The target is thymidylate kinase from an unclassified Nitrosomonadales bacterium.

Target sequence: MNKPLFISLEGVDGAGKTTHIHFIEDYFRTKGLPFYMTREPGGTDLGEKLRLLLLHEEMDALTETMLMFAARCEHIQTIIKPKLDQGITVVSDRFTDATYAYQAGGKGVDARSIDVLKSLVQKDLDPDLTFLFDVPVEISIERLKDTRTMDKFEREEPIFHQSIRNAYLDLAQSFPQRFHVLNGTHAIEAIQDEIKLILDRRLG

Starting antibody Fv, with each chain numbered sequentially: VH: QVQLQQSGTELKKPGASVKISCKATGYTFTYFIMEWIKQRPGHGLEWIGEINPKNGKTNYNENFKGKATFTANTSSNTVYMQLSSLTSEDSAVYYCARYDADKGLDYWGQGTLVTVSA VL: DIVMTQSQKFMSTSVGDRVSVTCKASQNVDGALAWYQEKPGQSPKTLIYSVIWRLSGVPDRFTGSASGTDFTLTITNVQSEDLAEYFCQQYFKLPLTFGGGTKLEIK

Here is the predicted structure of the unmutated complex.
Amino acid sequence: MNKPLFISLEGVDGAGKTTHIHFIEDYFRTKGLPFYMTREPGGTDLGEKLRLLLLHEEMDALTETMLMFAARCEHIQTIIKPKLDQGITVVSDRFTDATYAYQAGGKGVDARSIDVLKSLVQKDLDPDLTFLFDVPVEISIERLKDTRTMDKFEREEPIFHQSIRNAYLDLAQSFPQRFHVLNGTHAIEAIQDEIKLILDRRLG
Amino acid sequence: QVQLQQSGTELKKPGASVKISCKATGYTFTYFIMEWIKQRPGHGLEWIGEINPKNGKTNYNENFKGKATFTANTSSNTVYMQLSSLTSEDSAVYYCARYDADKGLDYWGQGTLVTVSA
Amino acid sequence: DIVMTQSQKFMSTSVGDRVSVTCKASQNVDGALAWYQEKPGQSPKTLIYSVIWRLSGVPDRFTGSASGTDFTLTITNVQSEDLAEYFCQQYFKLPLTFGGGTKLEIK
């Protein structure tokens, strides 16, 4: 019997991550494996209130980072850790890698500040497995064209999106055993076959 | 706690106009776009358009350009839809609904019945 | 425009059953898919957003799923208060478009 996994899903907006979330849920449902789908910022009643502030208010980048970690702390303590302790696999739509990508890579927050907050909030808790959905920026921008956006991150310039992509790819190079980079330009079925293969190997 | 309160039932003659209000309480009004939805018996739900109360920007369904006009008053947290040159085809229930970029239409008004008859 | 199709106009079920309401999009909606419940005499209420996420206060017997552009709302342990019309809706691109609705009867 395999232990529960902590799985995270990462990528810039428009990289196709959302398209594959339901496939991942269907994988666990079809296998009859205990699982819990969640997301960040959010995942708790308090975290969802903080998400509204994070998406709609202008604020200092360090303040933004601290609010992300406040939501994450509540999420870990009330959802992620308890589910994992119960033998339930947790799949989170974004986690701490997104803070390194968006707040450090995109907004220039010192990564050492994020390291301090990470150590305080999550200690040794890291995803066992991270799927990074990656596309060239011009493709993600084209996919977002004419979409409905109100949040401040989705309205940013192409250079912001390129910085986030670069930060994610740097993280993937730094943690190659945890990260699986998925080419979002491939056919949906091919990406899903790759996800299934990775999950089968870890859970099968 | 989030509540969208619409104005009451309207009886109108063909050729008239009507203005429907939707007052928002329980949230930060300017964080969310307000959508307008038409429901006729047997015709399902049809998107009329939307207004961003932060900046007043509107988007209209092509089928309703020239028919519907949206305004917002941020002092009263109220959006308005005016329907002009009413015909029997405009007899419907009209909803306002709050749009969240993440959650879609997460809260709906109670609806306003408009009846157009000679 | 993105066309949302709910091919079953009516469904009948019993208390305690499991039922699935289906919806097909004419093209990819990138997960911007919601489900609404309209009970008799009431305005629509949101059940599910982003394909799988329940709005606060929605019972966990309501579950959303997808396969490509085919979307499903599953209701387990159906209760008498689930008598309603159910609509899918995409909010990926304008114009916003709704499925035609599925009326669920509880016998």

All structures and binding outcomes described here were computed, not measured.

## Trial 1

Introducing heavy-chain Tyr31Asn and light-chain Lys93Ser gave far looser predicted binding. In CDR-H1, Tyr31 had packed against target His56 and Glu57 and hydrogen-bonded to Glu57, while Lys93 in CDR-L3 only grazed target Lys145 and Asp146. The mutant could not be placed reliably, and the two effects could not be separated here.

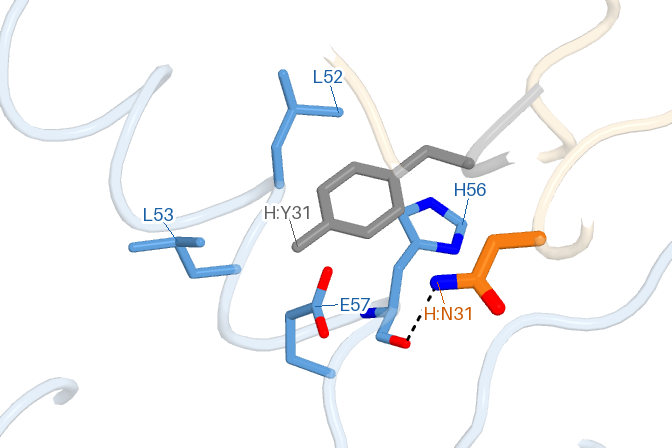
Heavy-chain Tyr31Asn, with the old side chain gray, the new one orange and target Leu52, Leu53, His56 and Glu57 blue. Dashes in these pictures mark polar contacts in a single prediction; only those that persist from model to model count as bonds in the text.

## Trial 2

Adding light-chain Asp30Gln made essentially no difference to predicted binding. This CDR-L1 residue traded a hydrogen bond to target Thr19 for glancing contacts with Gly16, Thr18, Thr19 and Arg143, so the bond seemed dispensable. The starting design remained the current lead.

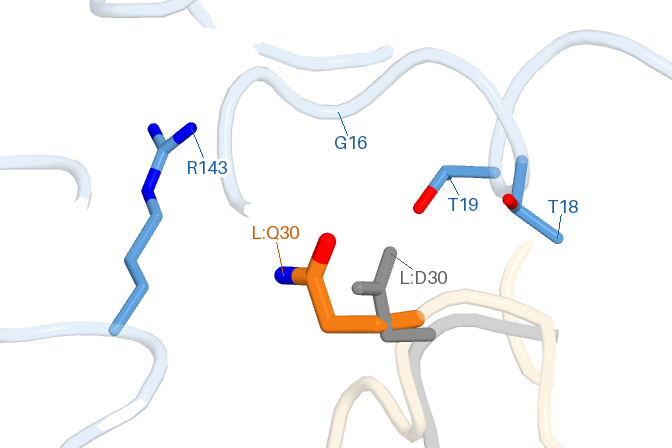
Light-chain Asp30Gln near target Gly16, Thr18, Thr19 and Arg143.

## Trial 3

Heavy-chain Asp102Ile, in CDR-H3, disfavored binding in the prediction. The aspartate had formed salt bridges with target Arg39 and Arg51. No dependable pose emerged, but isoleucine presumably gave up those bridges without supplying enough in return.

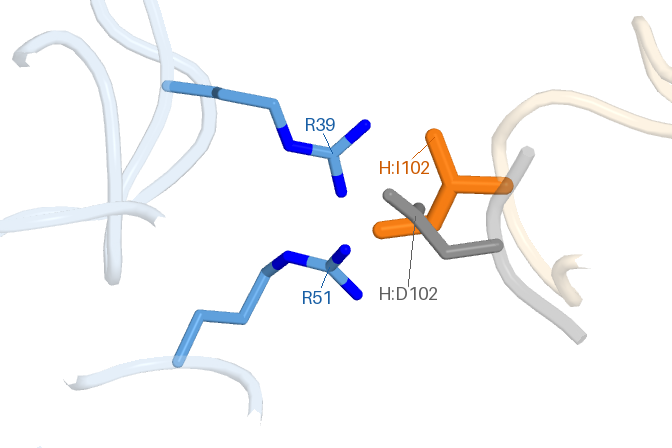
Heavy-chain Asp102Ile near target Arg39 and Arg51.

## Trial 4

Under heavy-chain Tyr31Leu and Tyr99Gln, modelled binding was much worse. The pair removed one ring from target His56 and Glu57 and another, in CDR-H3, from target Arg148. Either loss could have mattered, and the mutant's position was too uncertain to say more.

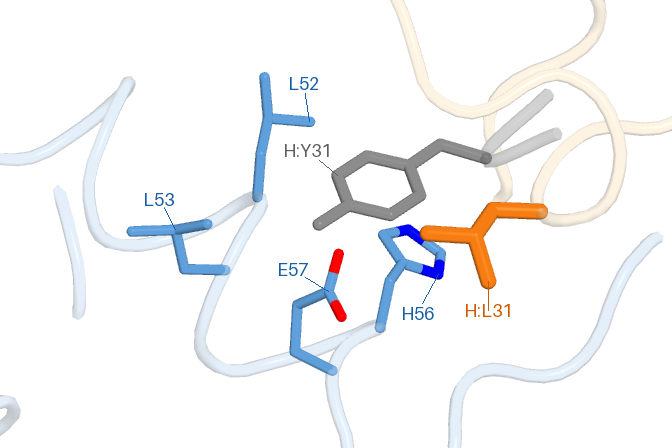
Heavy-chain Tyr31Leu near target Leu52, Leu53, His56 and Glu57.

## Trial 5

The binder carrying heavy-chain Tyr31Gln and light-chain Trp53Arg was predicted to underperform the current lead badly. Trp53, in CDR-L2, had lain across target Met37, Thr38 and Arg39. An arginine there might be repelled by Arg39, but Tyr31 was lost too, and there was no trustworthy pose to inspect.

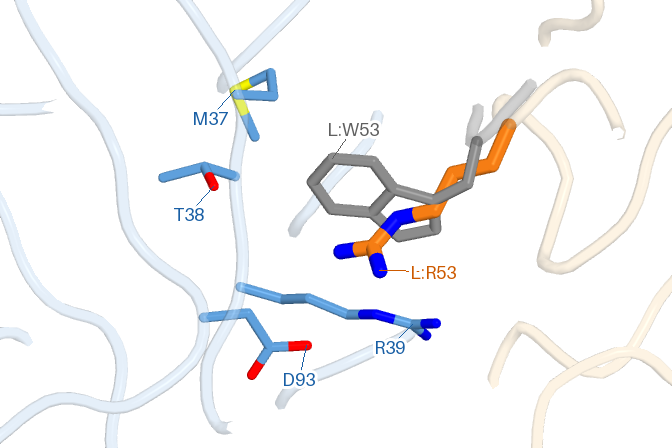
Light-chain Trp53Arg near target Met37, Thr38, Arg39 and Asp93.

## Trial 6

With heavy-chain Tyr31Asn alone, the predicted interaction was undermined, and the pose was again uncertain. Asparagine can hydrogen-bond, but probably lacked the reach and flat surface that tyrosine offered target His56 and Glu57. The drop was smaller than in trial 1, suggesting that light-chain Lys93Ser had added to that loss.

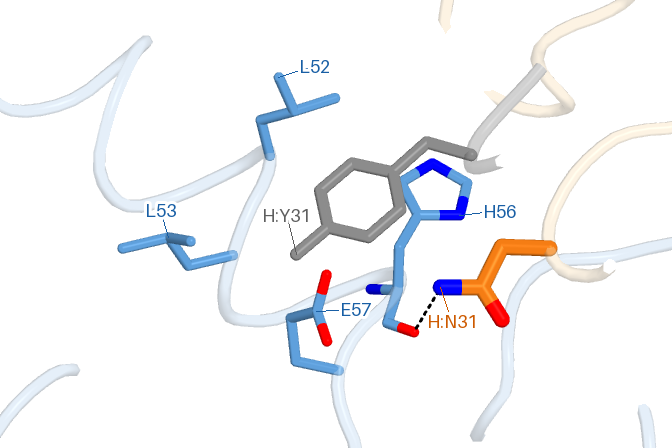
Heavy-chain Tyr31Asn near target Leu52, Leu53, His56 and Glu57.

## Trial 7

Introducing heavy-chain Phe32Arg loosened predicted binding sharply. This CDR-H1 phenylalanine had packed against target Leu52. No convincing complex formed in the model, plausibly because a charged side chain is a poor partner for leucine.

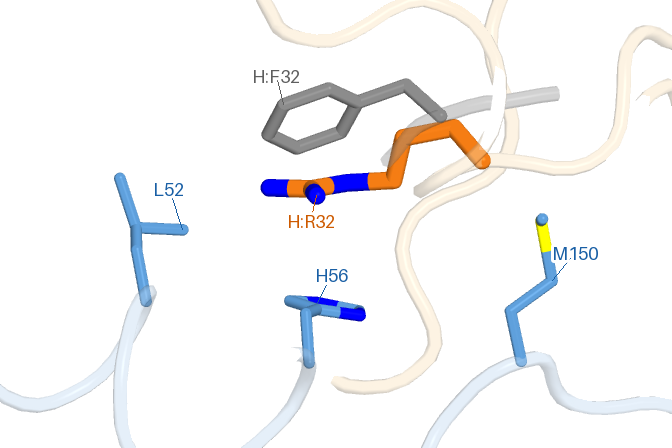
Heavy-chain Phe32Arg near target Leu52, His56 and Met150.

## Trial 8

Adding heavy-chain Tyr31Lys weakened predicted binding and left the pose unresolved. Lysine could in principle pair with target Glu57, but a flexible, charged chain apparently did not replace the ring's packing against His56 and Glu57.

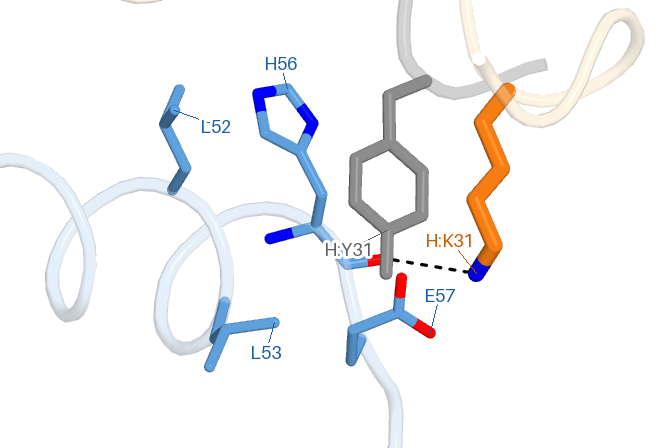
Heavy-chain Tyr31Lys near target Leu52, Leu53, His56 and Glu57.

## Trial 9

Heavy-chain Lys103Thr with light-chain Leu94Val had a neutral influence on modelled binding. In CDR-H3, Lys103 had bridged to target Glu48 while sitting near the like-charged Arg39; threonine shed both interactions and merely brushed Arg39. In CDR-L3, valine packed against target Arg148 as leucine had.

Elsewhere, heavy-chain Tyr31 gained packing on target Leu52, while heavy-chain Ile33 and Ala101 lost target Met150. Gains and losses may have cancelled, and neither mutation was kept.

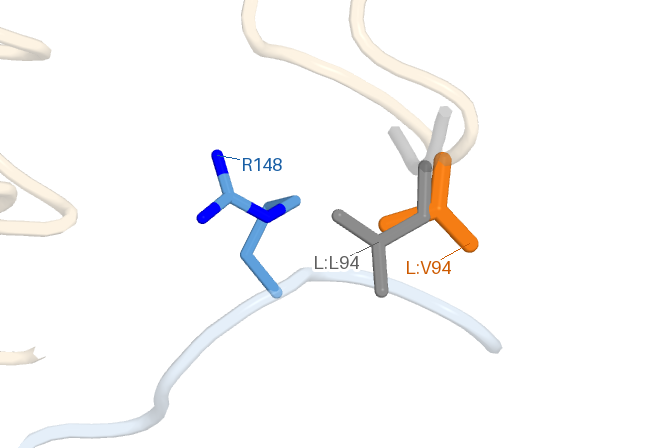
Light-chain Leu94Val beside target Arg148.

## Trial 10

Under light-chain Asn28Leu, predicted binding was about the same. The CDR-L1 asparagine had scarcely reached target Thr19, whereas leucine packed against Ile188, and light-chain Phe92 picked up target Arg143. The extra contacts brought no evident benefit, so the starting design was still the current lead.

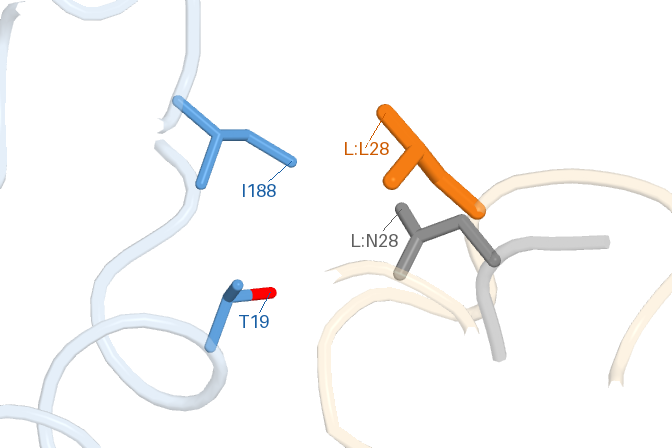
Light-chain Asn28Leu near target Thr19 and Ile188.

## Trial 11

The binder carrying light-chain Val51Ala and Trp53Tyr outperformed the current lead in predicted binding. Both CDR-L2 side chains shrank and made less contact. Val51 had packed against target His22, which alanine only grazed, and tyrosine just brushed target Ile21 and Met37 in place of tryptophan's broader packing.

However, light-chain Ser50 gained a backbone hydrogen bond with target His22, light-chain Lys93 packed on target Asp146, and heavy-chain Tyr31 reached target Leu52, although heavy-chain Ala101 lost target Met150. Less bulk may have let the Fv seat better. Neither mutation could be credited alone, and both were carried forward.

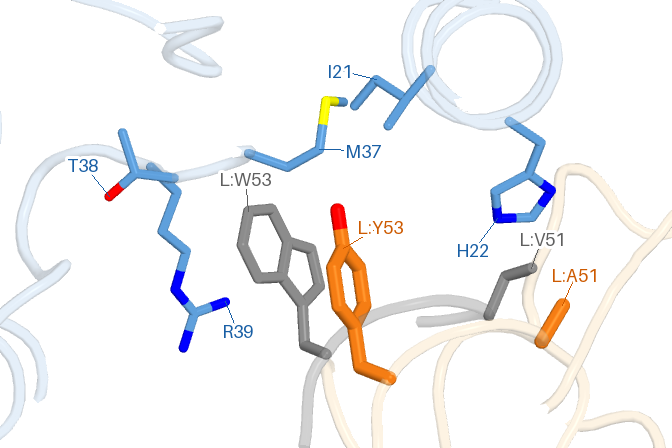
Light-chain Trp53Tyr and Val51Ala near target Ile21, His22, Met37, Thr38 and Arg39.

## Trial 12

With light-chain Leu94Asn, the predicted interaction was reinforced. Leucine had only packed against target Arg148, whereas asparagine hydrogen-bonded to it, probably a better match for so polar a residue. Heavy-chain Lys54 also moved clear of the like-charged target Arg155. Despite lost packing from heavy-chain Ile33 to target Met150 and light-chain Lys93 to target Asp146, this became the current lead.

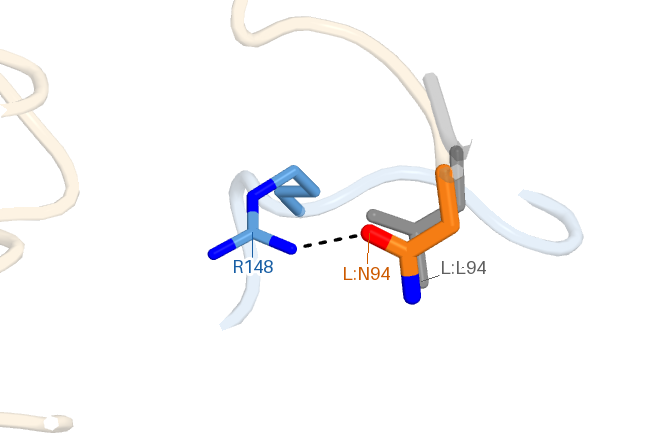
Light-chain Leu94Asn beside target Arg148.

## Trial 13

Introducing heavy-chain Phe32Tyr gave looser predicted binding. Phenylalanine had packed against target Leu52, but tyrosine made only marginal contact. Together with the arginine result, this suggested that the site prefers a wholly nonpolar side chain.

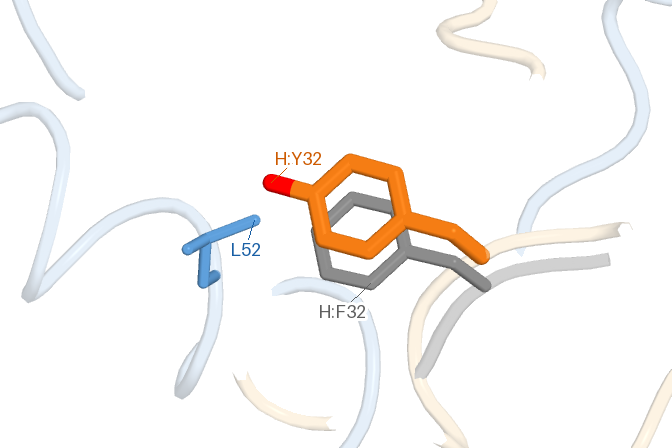
Heavy-chain Phe32Tyr beside target Leu52.

## Trial 14

Adding heavy-chain Tyr31Asp and Tyr99His made predicted binding far weaker, with no credible pose. In the current lead, Tyr31 packed against target Leu52, His56 and Glu57 and hydrogen-bonded to the latter two, while Tyr99 packed on target Arg148 and bonded to its backbone. Aspartate might repel Glu57 and histidine might fall short of Arg148, but the effects were not separable.

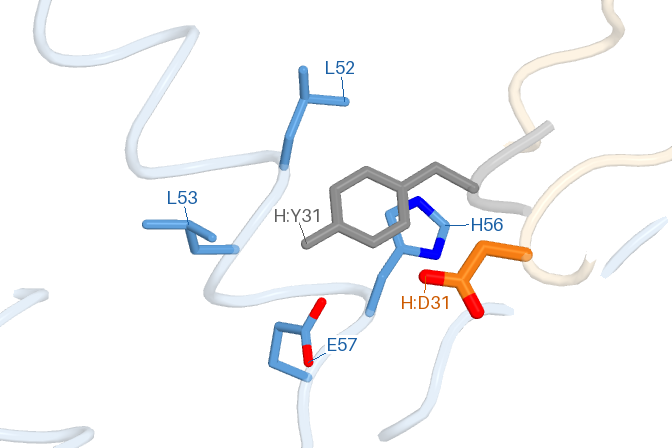
Heavy-chain Tyr31Asp near target Leu52, Leu53, His56 and Glu57.

## Trial 15

Heavy-chain Asp102Trp favored binding in the prediction. Aspartate had packed on target Arg39 and formed salt bridges with Arg39 and Arg51; tryptophan packed against both and also Pro41. Heavy-chain Asp100 took over the bridge to target Arg51, and heavy-chain Lys103 regained its bridge to target Glu48, though it now lay near Arg51.

Negative charge was therefore not essential at position 102. A broad aromatic face suits arginine and proline, which may explain why tryptophan helped where isoleucine, in the starting design, had not. This became the current lead.

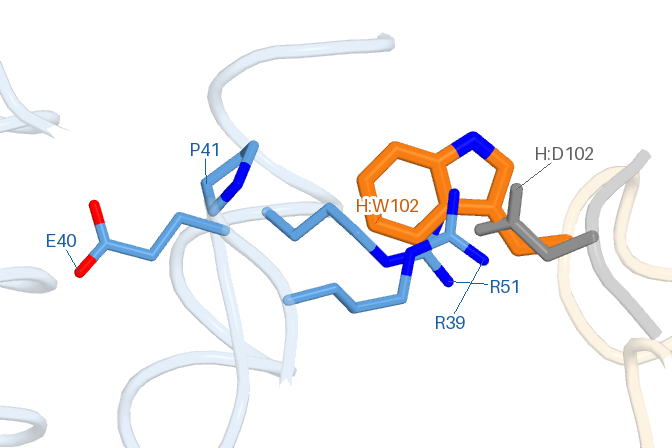
Heavy-chain Asp102Trp near target Arg39, Glu40, Pro41 and Arg51.

## Trial 16

Under heavy-chain Asp100Ser, modelled binding was much worse, and the Fv could not be positioned reliably. Neutral serine could not maintain the salt bridge to target Arg51, which had probably become important once heavy-chain Asp102 was gone.

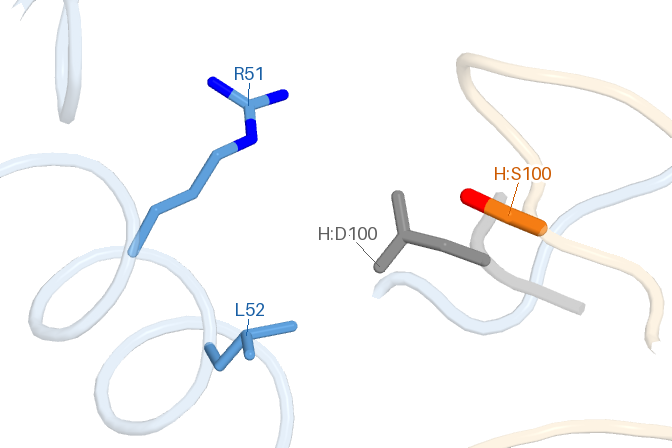
Heavy-chain Asp100Ser near target Arg51 and Leu52.

## Trial 17

The binder carrying the light-chain reversion Asn94Leu fell far below the current lead in predicted binding. Packing replaced the hydrogen bond to target Arg148. Heavy-chain Tyr99 also lost its bond to that arginine, and heavy-chain Trp102 lost target Pro41.

A restored hydrogen bond from light-chain Asp30 to target Thr19, and relief of the repulsion between heavy-chain Lys103 and target Arg51, did not compensate. Asn94 thus appeared to support contacts beyond its own.

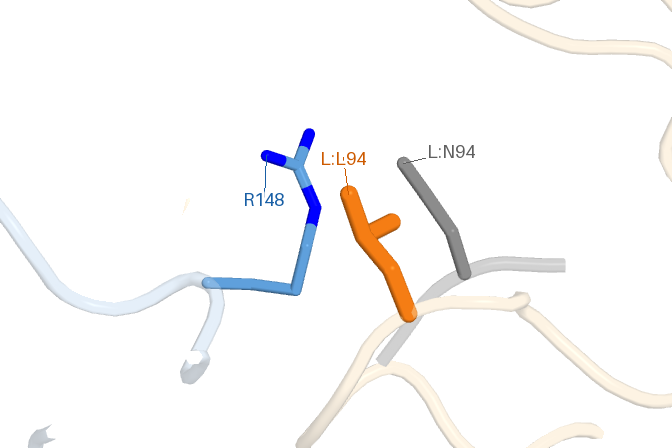
Light-chain Asn94Leu beside target Arg148.

## What the target wants

The best design came from trial 15, combining heavy-chain Asp102Trp with light-chain Val51Ala, Trp53Tyr and Leu94Asn. It was predicted to bind far better than the starting design, with a confidently modelled interface.

Final sequence: VH: QVQLQQSGTELKKPGASVKISCKATGYTFTYFIMEWIKQRPGHGLEWIGEINPKNGKTNYNENFKGKATFTANTSSNTVYMQLSSLTSEDSAVYYCARYDAWKGLDYWGQGTLVTVSA VL: DIVMTQSQKFMSTSVGDRVSVTCKASQNVDGALAWYQEKPGQSPKTLIYSAIYRLSGVPDRFTGSASGTDFTLTITNVQSEDLAEYFCQQYFKNPLTFGGGTKLEIK

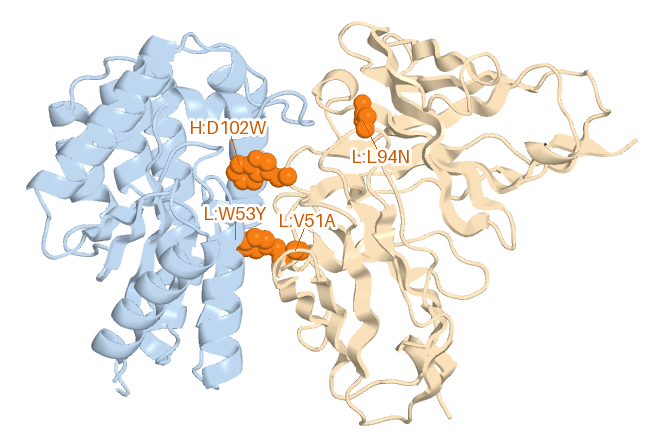
The whole final complex, with the target pale blue, the binder pale orange and side chains that differ from the start as orange spheres.

Around target Arg148, the predictions favored a hydrogen-bonding asparagine at light-chain 94. It joined salt bridges from heavy-chain Glu35 and Glu50, which were never varied, and packing from heavy-chain Tyr99 and light-chain Leu96. At target Arg39, Pro41 and Arg51, they favored a large aromatic at heavy-chain 102 backed by an acid at heavy-chain 100.

Target Leu52, His56 and Glu57 were best served by tyrosine at heavy-chain 31 and phenylalanine at heavy-chain 32. Near target His22 and Met37, the smaller light-chain pair Ala51 and Tyr53 was preferred, with Tyr53 packing on Met37 and Arg39 in the final model.

The predictions argued against replacing heavy-chain Tyr31, adding polarity at heavy-chain 32, putting isoleucine at heavy-chain 102, removing the heavy-chain Asp100 charge beside Trp102, or returning light-chain 94 to leucine. The changes tried at light-chain 28 and 30 offered no predicted gain.